The starting design is a 113-residue nanobody modelled against a universal stress protein from Methylibium sp. Every structure and outcome here is computed, and none rests on a binding measurement.

Target sequence: MKMLVAIDGSQFTQRMLDFVVKHPEMIGSAPDITLVTAVPAIPAHAARFLDRALLKSYYDEEAEAVLAPARTAFAQAGIDVKSLPLKGHPATVISAHASSGKYDLVLMGSHGNSLLGNVVLGSVVTGVLAHCKTPVLIVR

Starting nanobody: QVQLQESGGGLVQAGGSLRLSCAASGNSFGQAILGWYRQAPGKEREFVAAIFTRGRTNYADSVKGRFTISRDNAKNTVYLQMNSLKPEDTAVYYCASLMTDYWGQGTQVTVSS

This is the structural model for those sequences.
């Protein structure tokens, strides 16, 4: 099974890891897992004033701050993963990558870093569901 | 939405120093990159300095070595320490959110010779 796991550094990253660990019969014994995170793009009107090396460092650092702890957590649970930073609007770039990479399943938390008491699904999830044909499993 | 409020401008002698402050509020996206622009009468608006949430900085060549941008994320405040001021630094200084292109109302800095 080829799986795309969308993460943002929230508590839902651990919940998605727990799901993968607890359901080997559904996921398979050697799943092909790619962790992705989306870093919003710096607008062109601002980017023109910033050094290109600084821009690259920003995107690398923002993505790595999310991906590195997640890679470590999966590795400690005995699960090999790939990781991939994406740049752009989260719902858009996650949906596009899920399609172009021909994934079988997209794993997402119900919410991201924002805590909204009565909200059932976060804006990234609702955006992915609206545009992505790949099956989405939402972890609560 | 980001709200930005500048303070600390004033009149100073050439060679002197001033510290500008910018109180920022709003979402973390709008505060990811904060900075300063300035505009002198009859001139185009000019980039001065920017600071990222994680502390990396970028300066215009004209102020490098004399100005220092810093931020206190706990207080949501950005500072511009301006040293070795020259008459050519005279301008209205604007705090800005580079992610949203949102600007404060500006604070006047006047450097006398």
């Amino acid at each position: 099974m080829k799986m795309l796991v969308a993460i943002d550094g929230s508590q839902f990253t651990q919940r998605m890891l727990d799901f993968v660990v607890k359901h080997p019969e559904m996921i398979g014994s050697a799943p092909d897992i790619t962790l992705v995170t989306a870093v919003p793009a710096i607008p062109a009107h601002a980017a023109r004033f910033l050094d290109r090396a600084l821009l690259k460092s920003y995107y690398d650092e923002e993505a790595e701050a999310v991906l590195a702890p997640a890679r470590t957590a999966f590795a400690q649970a005995g699960i090999d993963v790939k990781s991939l930073p994406l740049k752009g609007h989260p719902a858009t770039v996650i949906s596009a990558h899920a399609s172009s990479g021909k994934y079988d399943l997209v794993l997402m938390g119900s919410h991201g870093n924002s805590l909204l008491g009565n909200v059932v699904l976060g804006s990234v999830v609702t955006g992915v569901l609206a545009h992505c044909k790949t099956p989405v499993l939402i972890v609560r | 939405q980001v709200q930005l409020q500048e303070s600390g401008g004033g009149l100073v002698q050439a060679g002197g120093s001033l510290r500008l402050s910018c109180a920022a509020s709003g979402n973390s996206f709008g505060q990811a990159i904060l900075g300063w622009y300035r505009q002198a009468p009859g001139k185009e608006r000019e980039f001065v300095a920017a600071i990222f949430t994680r502390g990396r900085t970028n300066y215009a060549d004209s102020v490098k070595g004399r100005f220092t941008i810093s931020r206190d994320n706990a207080k949501n405040t950005v500072y511009l320490q301006m040293n070795s001021l020259k008459p050519e630094d005279t301008a209205v200084y604007y705090c800005a959110s580079l992610m949203t292109d949102y600007w404060g109302q500006g604070t006047q800095v006047t450097v006398s010779s």

Residues are numbered sequentially along each chain, not by an antibody scheme. The nanobody sits on a largely hydrophobic stretch of loops and helices with an acidic edge. In CDR1, F29 and I33 rest on target P40 and I42. In CDR3, L98 covers target A46 and L50, M99 meets I42, and D101 meets H45. Framework residues Y37 and F47 lie against target F49.

CDR2 supplies the rest: F52 packs on target L50, L54 and Y58, N58 hydrogen-bonds to the target backbone, and R54 and R56 form salt bridges with target E62 and E61, respectively. Each round mutates the nanobody and is compared with the parent, the best design up to that point.

## Round 1: positions 54 and 98

R54->W replaces the CDR2 arginine paired with target E62, and L98->G removes the CDR3 side chain covering target A46 and L50. Computed binding goes down sharply, and the parent stays. The model finds no reliable placement for the variant. Losing a charge pair and a hydrophobic contact together is a plausible cause, though their shares are unknown.

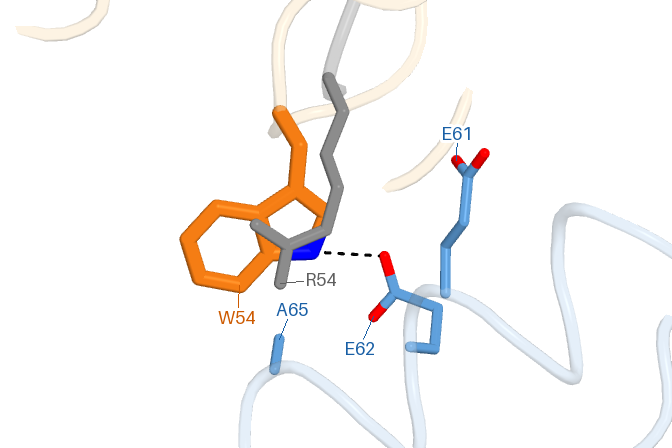
R54->W near target E61, E62 and A65, with the old side chain gray, the new one orange and target residues blue. Throughout, dashed lines are the polar contacts of just the one model drawn; the description keeps to bonds found in a majority of the models.

## Round 2: positions 98 and 101

Both mutations fall in CDR3: L98->K, over target A46 and L50, and D101->N, against target H45. The pair is predicted to be very harmful and is dropped. No dependable pose emerges. Lysine would bring a charge onto a nonpolar patch, which is usually costly, but the asparagine may contribute too.

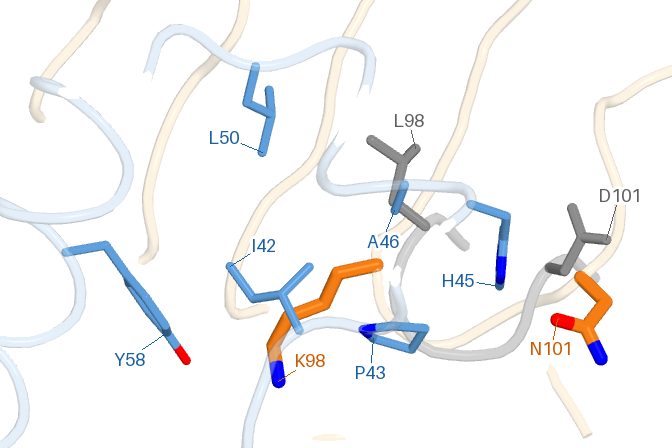
L98->K and D101->N with target I42, P43, H45, A46, L50 and Y58.

## Round 3: positions 33 and 98

I33->E makes the CDR1 contact with target I42 acidic, while L98->Y puts a phenol ring where leucine meets target A46 and L50. Computed binding goes down steeply, so neither is kept. The docking is too uncertain to read contacts from. Both mutations add polar groups beside hydrophobic residues, where they may shed water without finding a partner.

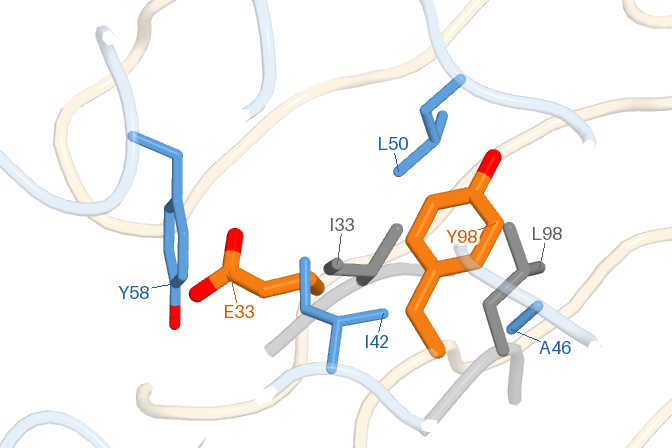
L98->Y and I33->E among target I42, A46, L50 and Y58.

## Round 4: positions 33 and 54

I33->M changes the hydrophobic residue on target I42, and R54->K changes the basic one paired with target E62. Together they are predicted to be harmful, and the parent stands. Again there is no trustworthy pose. Each keeps its chemical class, so side-chain shape may matter, but no contacts are available to confirm it.

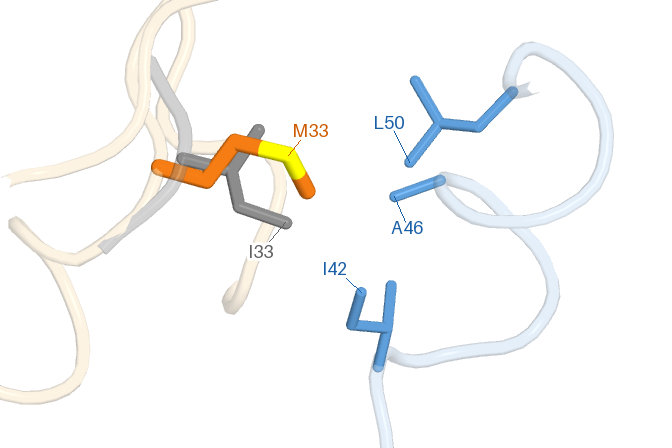
I33->M beside target I42, A46 and L50.

## Round 5: positions 56 and 100

R56->K alters a CDR2 residue that lies along target L54, S57 and E61 and pairs with the glutamate. T100->V alters a CDR3 residue with no lasting target contact. Computed binding holds about level, and the parent is retained. K56 keeps the salt bridge and the L54 contact and hydrogen-bonds to target S57, while V100 stays disengaged. Lysine appears to do much the same job as arginine.

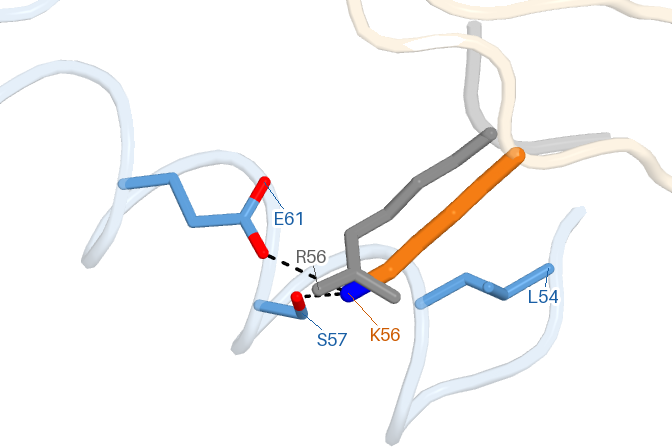
R56->K with target L54, S57 and E61.

## Round 6: positions 56 and 101

R56->P removes the charge facing target E61, and D101->G removes the side chain on target H45. The pair is predicted to be harmless, though it is not adopted. P56 packs only on target L54, G101 just grazes H45, and binder F52 leaves target L50. Neither the salt bridge from 56 nor the aspartate seems essential in this parent.

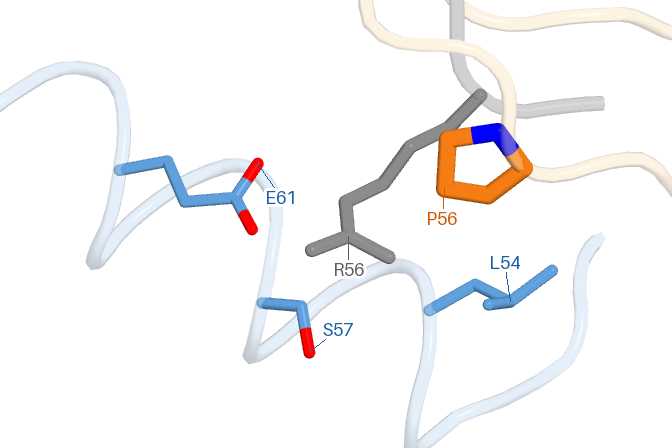
R56->P next to target L54, S57 and E61.

## Round 7: positions 29 and 99

F29->V and M99->V shrink the residues resting on target P40 and I42, respectively. Computed binding barely moves, leaving the parent in place. V29 has no stable contact, and V99 only brushes target A41, I42, P43 and Y58. Meanwhile binder A32 reaches target Y58 and R54 pairs with target E61. Either the lost packing is worth little or these gains offset it.

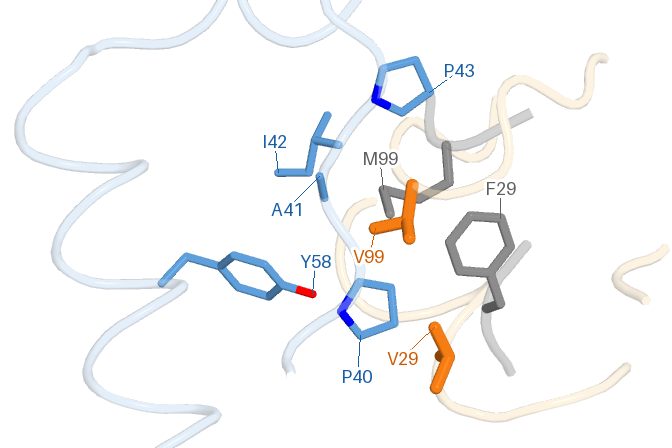
M99->V and F29->V with target P40, A41, I42, P43 and Y58.

## Round 8: positions 53 and 58

In CDR2, T53->R replaces a residue with no consistent target contact. N58->Q lengthens an amide that hydrogen-bonds to the backbone of target F49 and D51 and packs on L50 and L54. Computed binding goes up, and this design becomes the parent.

R53 forms a salt bridge with target E62. Q58 keeps the packing and the bond to D51, but not the bond to F49. The added charge pair is a reasonable explanation, although neither mutation is tested alone.

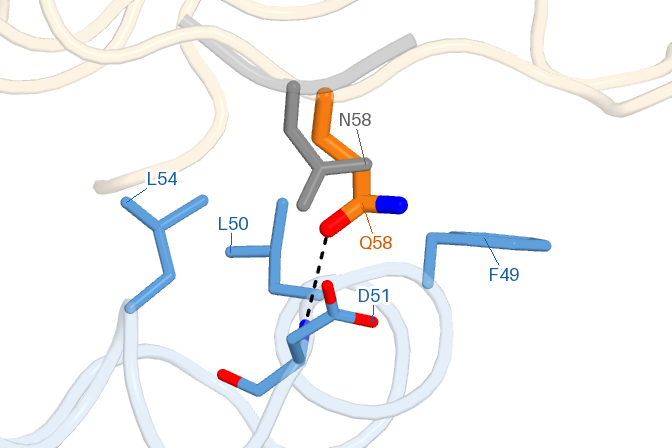
N58->Q against target F49, L50, D51 and L54.

## Round 9: positions 52 and 99

F52->K replaces the CDR2 ring on target L50, L54 and Y58, and M99->L changes the contact with target I42. The combination is predicted to be harmful and is set aside.

K52 packs on target L54, S57 and Y58 and pairs with E61, while binder R56 loses its own bridge to E61. L99 touches target I42 and Y58, and Q58 gains contacts with target F49 and D51. The lysine may simply take over an existing charge pair while carrying its charge close to nonpolar surface.

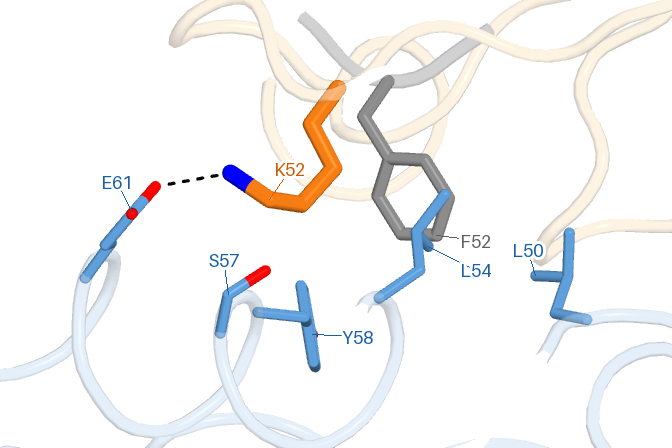
F52->K with target L50, L54, S57, Y58 and E61.

## Round 10: positions 53 and 57

R53->K changes the new partner of target E62, and T57->W enlarges a CDR2 residue that only skims target L54. Computed binding is about unchanged, and the parent continues. K53 makes no persistent contact, and W57 still only skims L54. Binder M99 gains target P40 as F52 loses target L50. Since the bridge from 53 disappears at little apparent cost, it may not be the whole explanation for round 8.

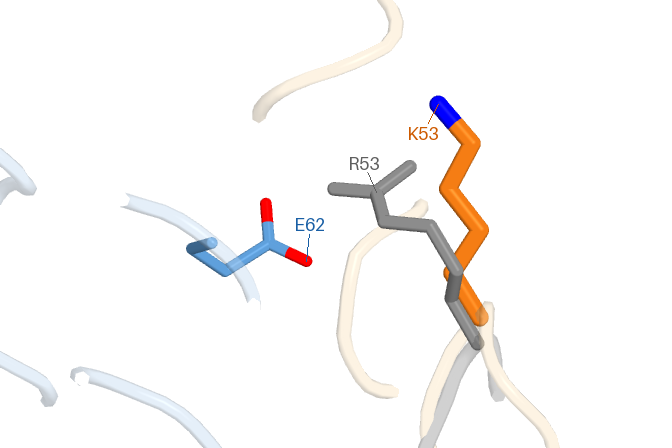
R53->K near target E62.

## Round 11: positions 33 and 98

I33->L moves the branch point of the side chain on target I42. L98->F puts a ring in place of the leucine, which in this parent packs on target A46. The pair is predicted to be helpful, and both mutations are carried forward.

L33 stays on I42, while F98 packs on A46 and hydrogen-bonds through its backbone to target H45. Binder R54 adds packing on target E62 and Q58 on target F49, though R53 loses its salt bridge. A closer fit using purely nonpolar side chains is the likely reason, with the credit undivided.

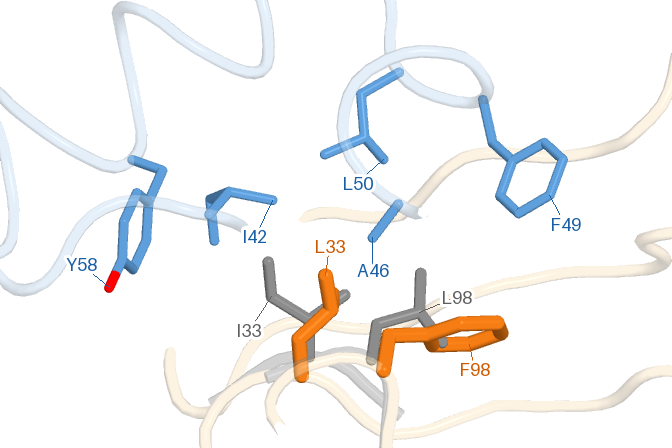
L98->F and I33->L among target I42, A46, F49, L50 and Y58.

## Round 12: positions 54 and 56

R54->G and R56->G strip out the arginines paired with target E62 and E61, the second of which also lies on target L54 and S57. Computed binding goes down, and the arginines stay.

The glycines scarcely reach the target. Binder R53 regains its bridge to E62, but L33 loses target I42 and Q58 loses target L54. Since 56 tolerates proline, suspicion falls on losing R54, or on the flexibility that two glycines give CDR2.

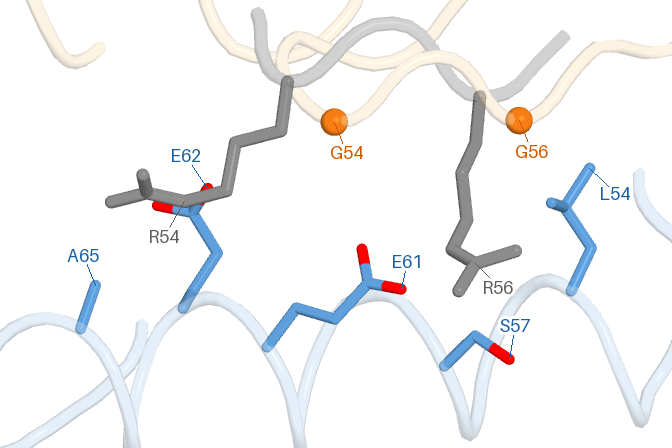
R56->G and R54->G with target L54, S57, E61, E62 and A65.

## Round 13: positions 52 and 99

F52->T replaces a ring now touching target I42, L50, L54 and Y58, and M99->N replaces a side chain on target I42 and P43. Computed binding goes up, making this the new parent.

The nanobody shifts on the target. T52 packs on target L54, Y58 and E61 and hydrogen-bonds to E61, while N99 packs on target Y58 and hydrogen-bonds to it. Binder L33 moves from target I42 to Y58, F47 gains target L50, and R53 packs on target E62 as R54 leaves it. The smaller polar residues probably allow a new seating in which both find partners.

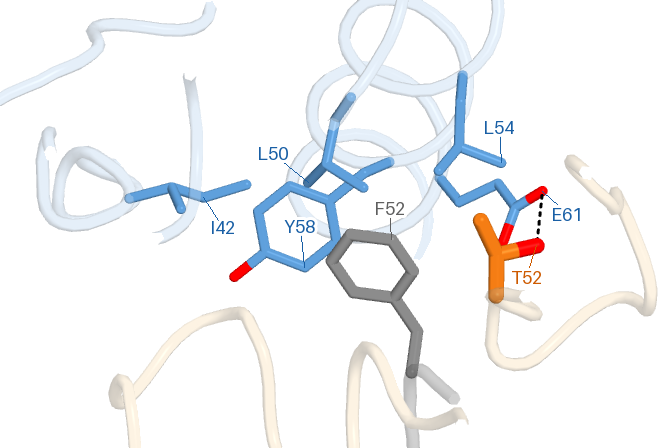
F52->T with target I42, L50, L54, Y58 and E61.

## Round 14: positions 58 and 98

Q58->D changes the amide that bonds to the backbone of target F49 and D51 and packs on L50, D51 and L54. F98->H changes the ring on target A46 and L50. The pair is predicted to be harmful and is not kept.

H98 retains both contacts. D58 keeps the backbone bond to D51 but loses F49 and L50, and its charge sits close to that of D51. Binder T52, R53 and D101 also lose some packing, while L33 regains target I42. Repulsion between the aspartates is a likely contributor.

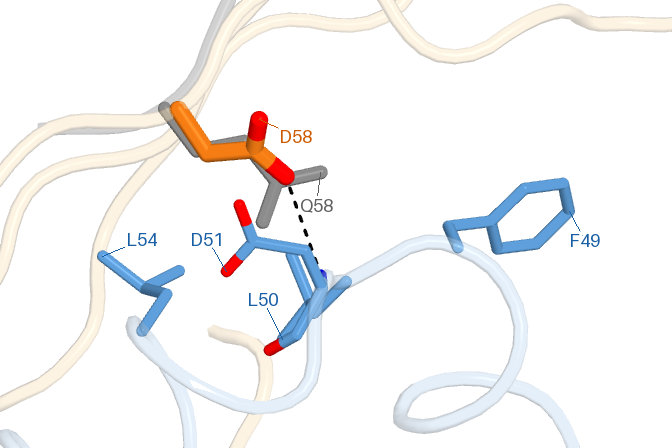
D58 from the mutation Q58->D, beside target F49, L50, D51 and L54.

## Round 15: positions 33 and 52

L33->H replaces the leucine on target Y58. T52->A trims the residue that packs on target L54, Y58 and E61 and hydrogen-bonds to E61. Computed binding goes down by a wide margin, and the parent remains.

H33 touches target Y58 and E62, but A52 makes only glancing contacts. Binder R53, R56 and Q58 each lose packing, despite new contacts from R56 and F98. The missing threonine hydroxyl may unseat CDR2, though the more polar residue at 33 could share the blame.

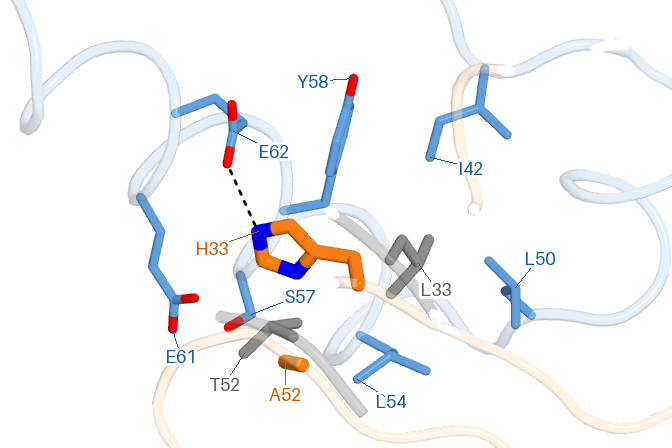
L33->H and T52->A with target I42, L50, L54, S57, Y58, E61 and E62.

## Round 16: positions 33 and 53

L33->M lengthens the side chain on target Y58, and R53->H replaces the arginine that now both packs and pairs with target E62. These mutations are predicted to be harmful, so both are discarded.

M33 spreads across target I42, L50, L54 and Y58, yet H53 hardly reaches E62 and binder T52 loses its packing on target E61. The looser hold on the acidic edge may outweigh the wider hydrophobic contact. Methionine at 33 also features in round 4 and could itself be a liability.

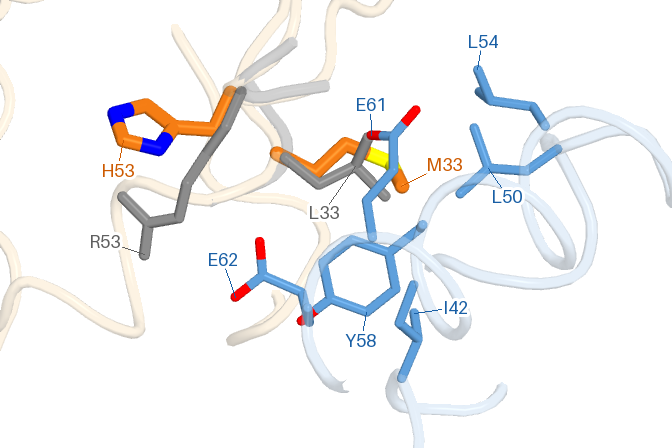
L33->M and R53->H with target I42, L50, L54, Y58, E61 and E62.

## Round 17: positions 58 and 98

Q58->F replaces the amide bonded to the backbone of target F49 and D51, and F98->L restores the original residue over target A46 and L50. Computed binding goes down heavily, and the parent is unchanged.

F58 packs on target D51 and L54, but its ring cannot make those hydrogen bonds. L98 touches only L50, binder T52 leaves target L54, and R53 loses packing on target E62. The design probably suffers from losing its backbone anchor and some hydrophobic cover at once.

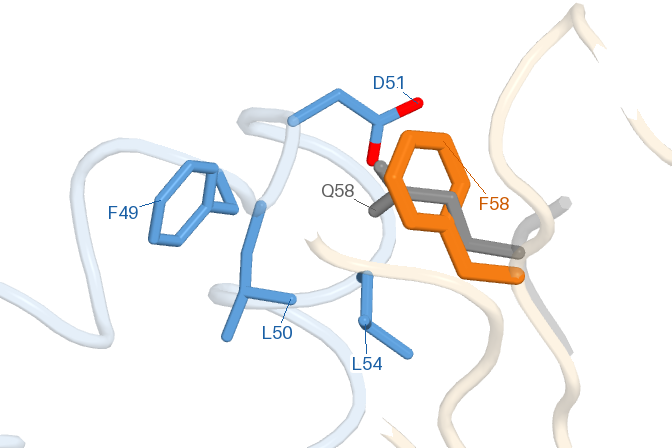
Q58->F against target F49, L50, D51 and L54.

## Round 18: positions 29 and 56

F29->L changes the ring on target P40, and R56->N shortens a residue now lying on target L54 and S57. The pair is predicted to be harmless but brings no gain, so the parent is kept. L29 only grazes target Y58, while N56 packs on target S57 and hydrogen-bonds to E61. As in rounds 5 to 7, both positions appear forgiving.

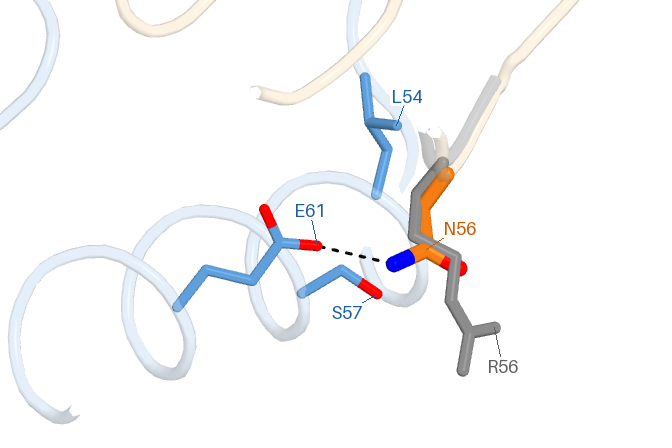
R56->N near target L54, S57 and E61.

## The resulting design

The best design is the one from round 13, carrying I33->L, F52->T, T53->R, N58->Q, L98->F and M99->N. Its computed binding is far above that of the start, and its interface is modelled with confidence.

Final nanobody: QVQLQESGGGLVQAGGSLRLSCAASGNSFGQALLGWYRQAPGKEREFVAAITRRGRTQYADSVKGRFTISRDNAKNTVYLQMNSLKPEDTAVYYCASFNTDYWGQGTQVTVSS

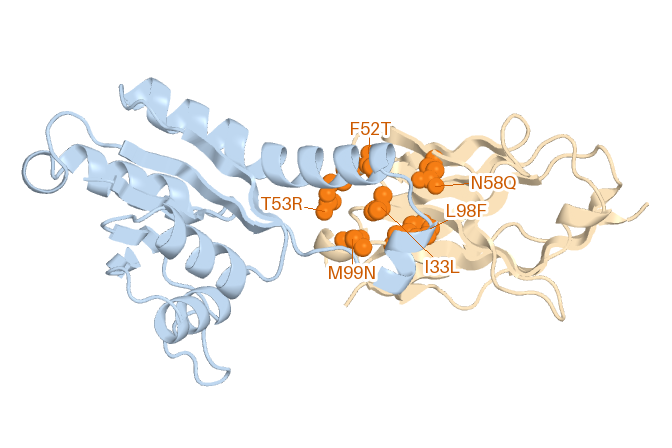
The whole final complex, with the target pale blue, the nanobody pale orange and side chains that differ from the start as orange spheres.

## What the target wants

The predictions favor nonpolar cover for the target's hydrophobic surface: F98 on target A46 and L50, framework Y37 and F47 around target F49, and L33 on target Y58. They also favor neutral polar residues with definite partners: Q58 on the backbone of target F49 and D51, T52 on target E61, and N99 on target Y58. All mutations come in pairs, so these individual roles are inferences.

At the acidic edge, the predictions favor arginines at 53 and 54. R53 pairs with target E62 in the final pose, though an earlier parent tolerates lysine there, and every variant that replaces R54 is predicted to bind less well. Binder positions 29, 56, 57, 100 and 101 accept substitutions with little computed effect in the parents tested.

The predictions argue against charged or polar residues at 33 and 98, glycine at 98 or at both 54 and 56, and lysine or alanine at 52. At 58, they disfavor both an acid beside target D51 and a ring that cannot hydrogen-bond to the target backbone.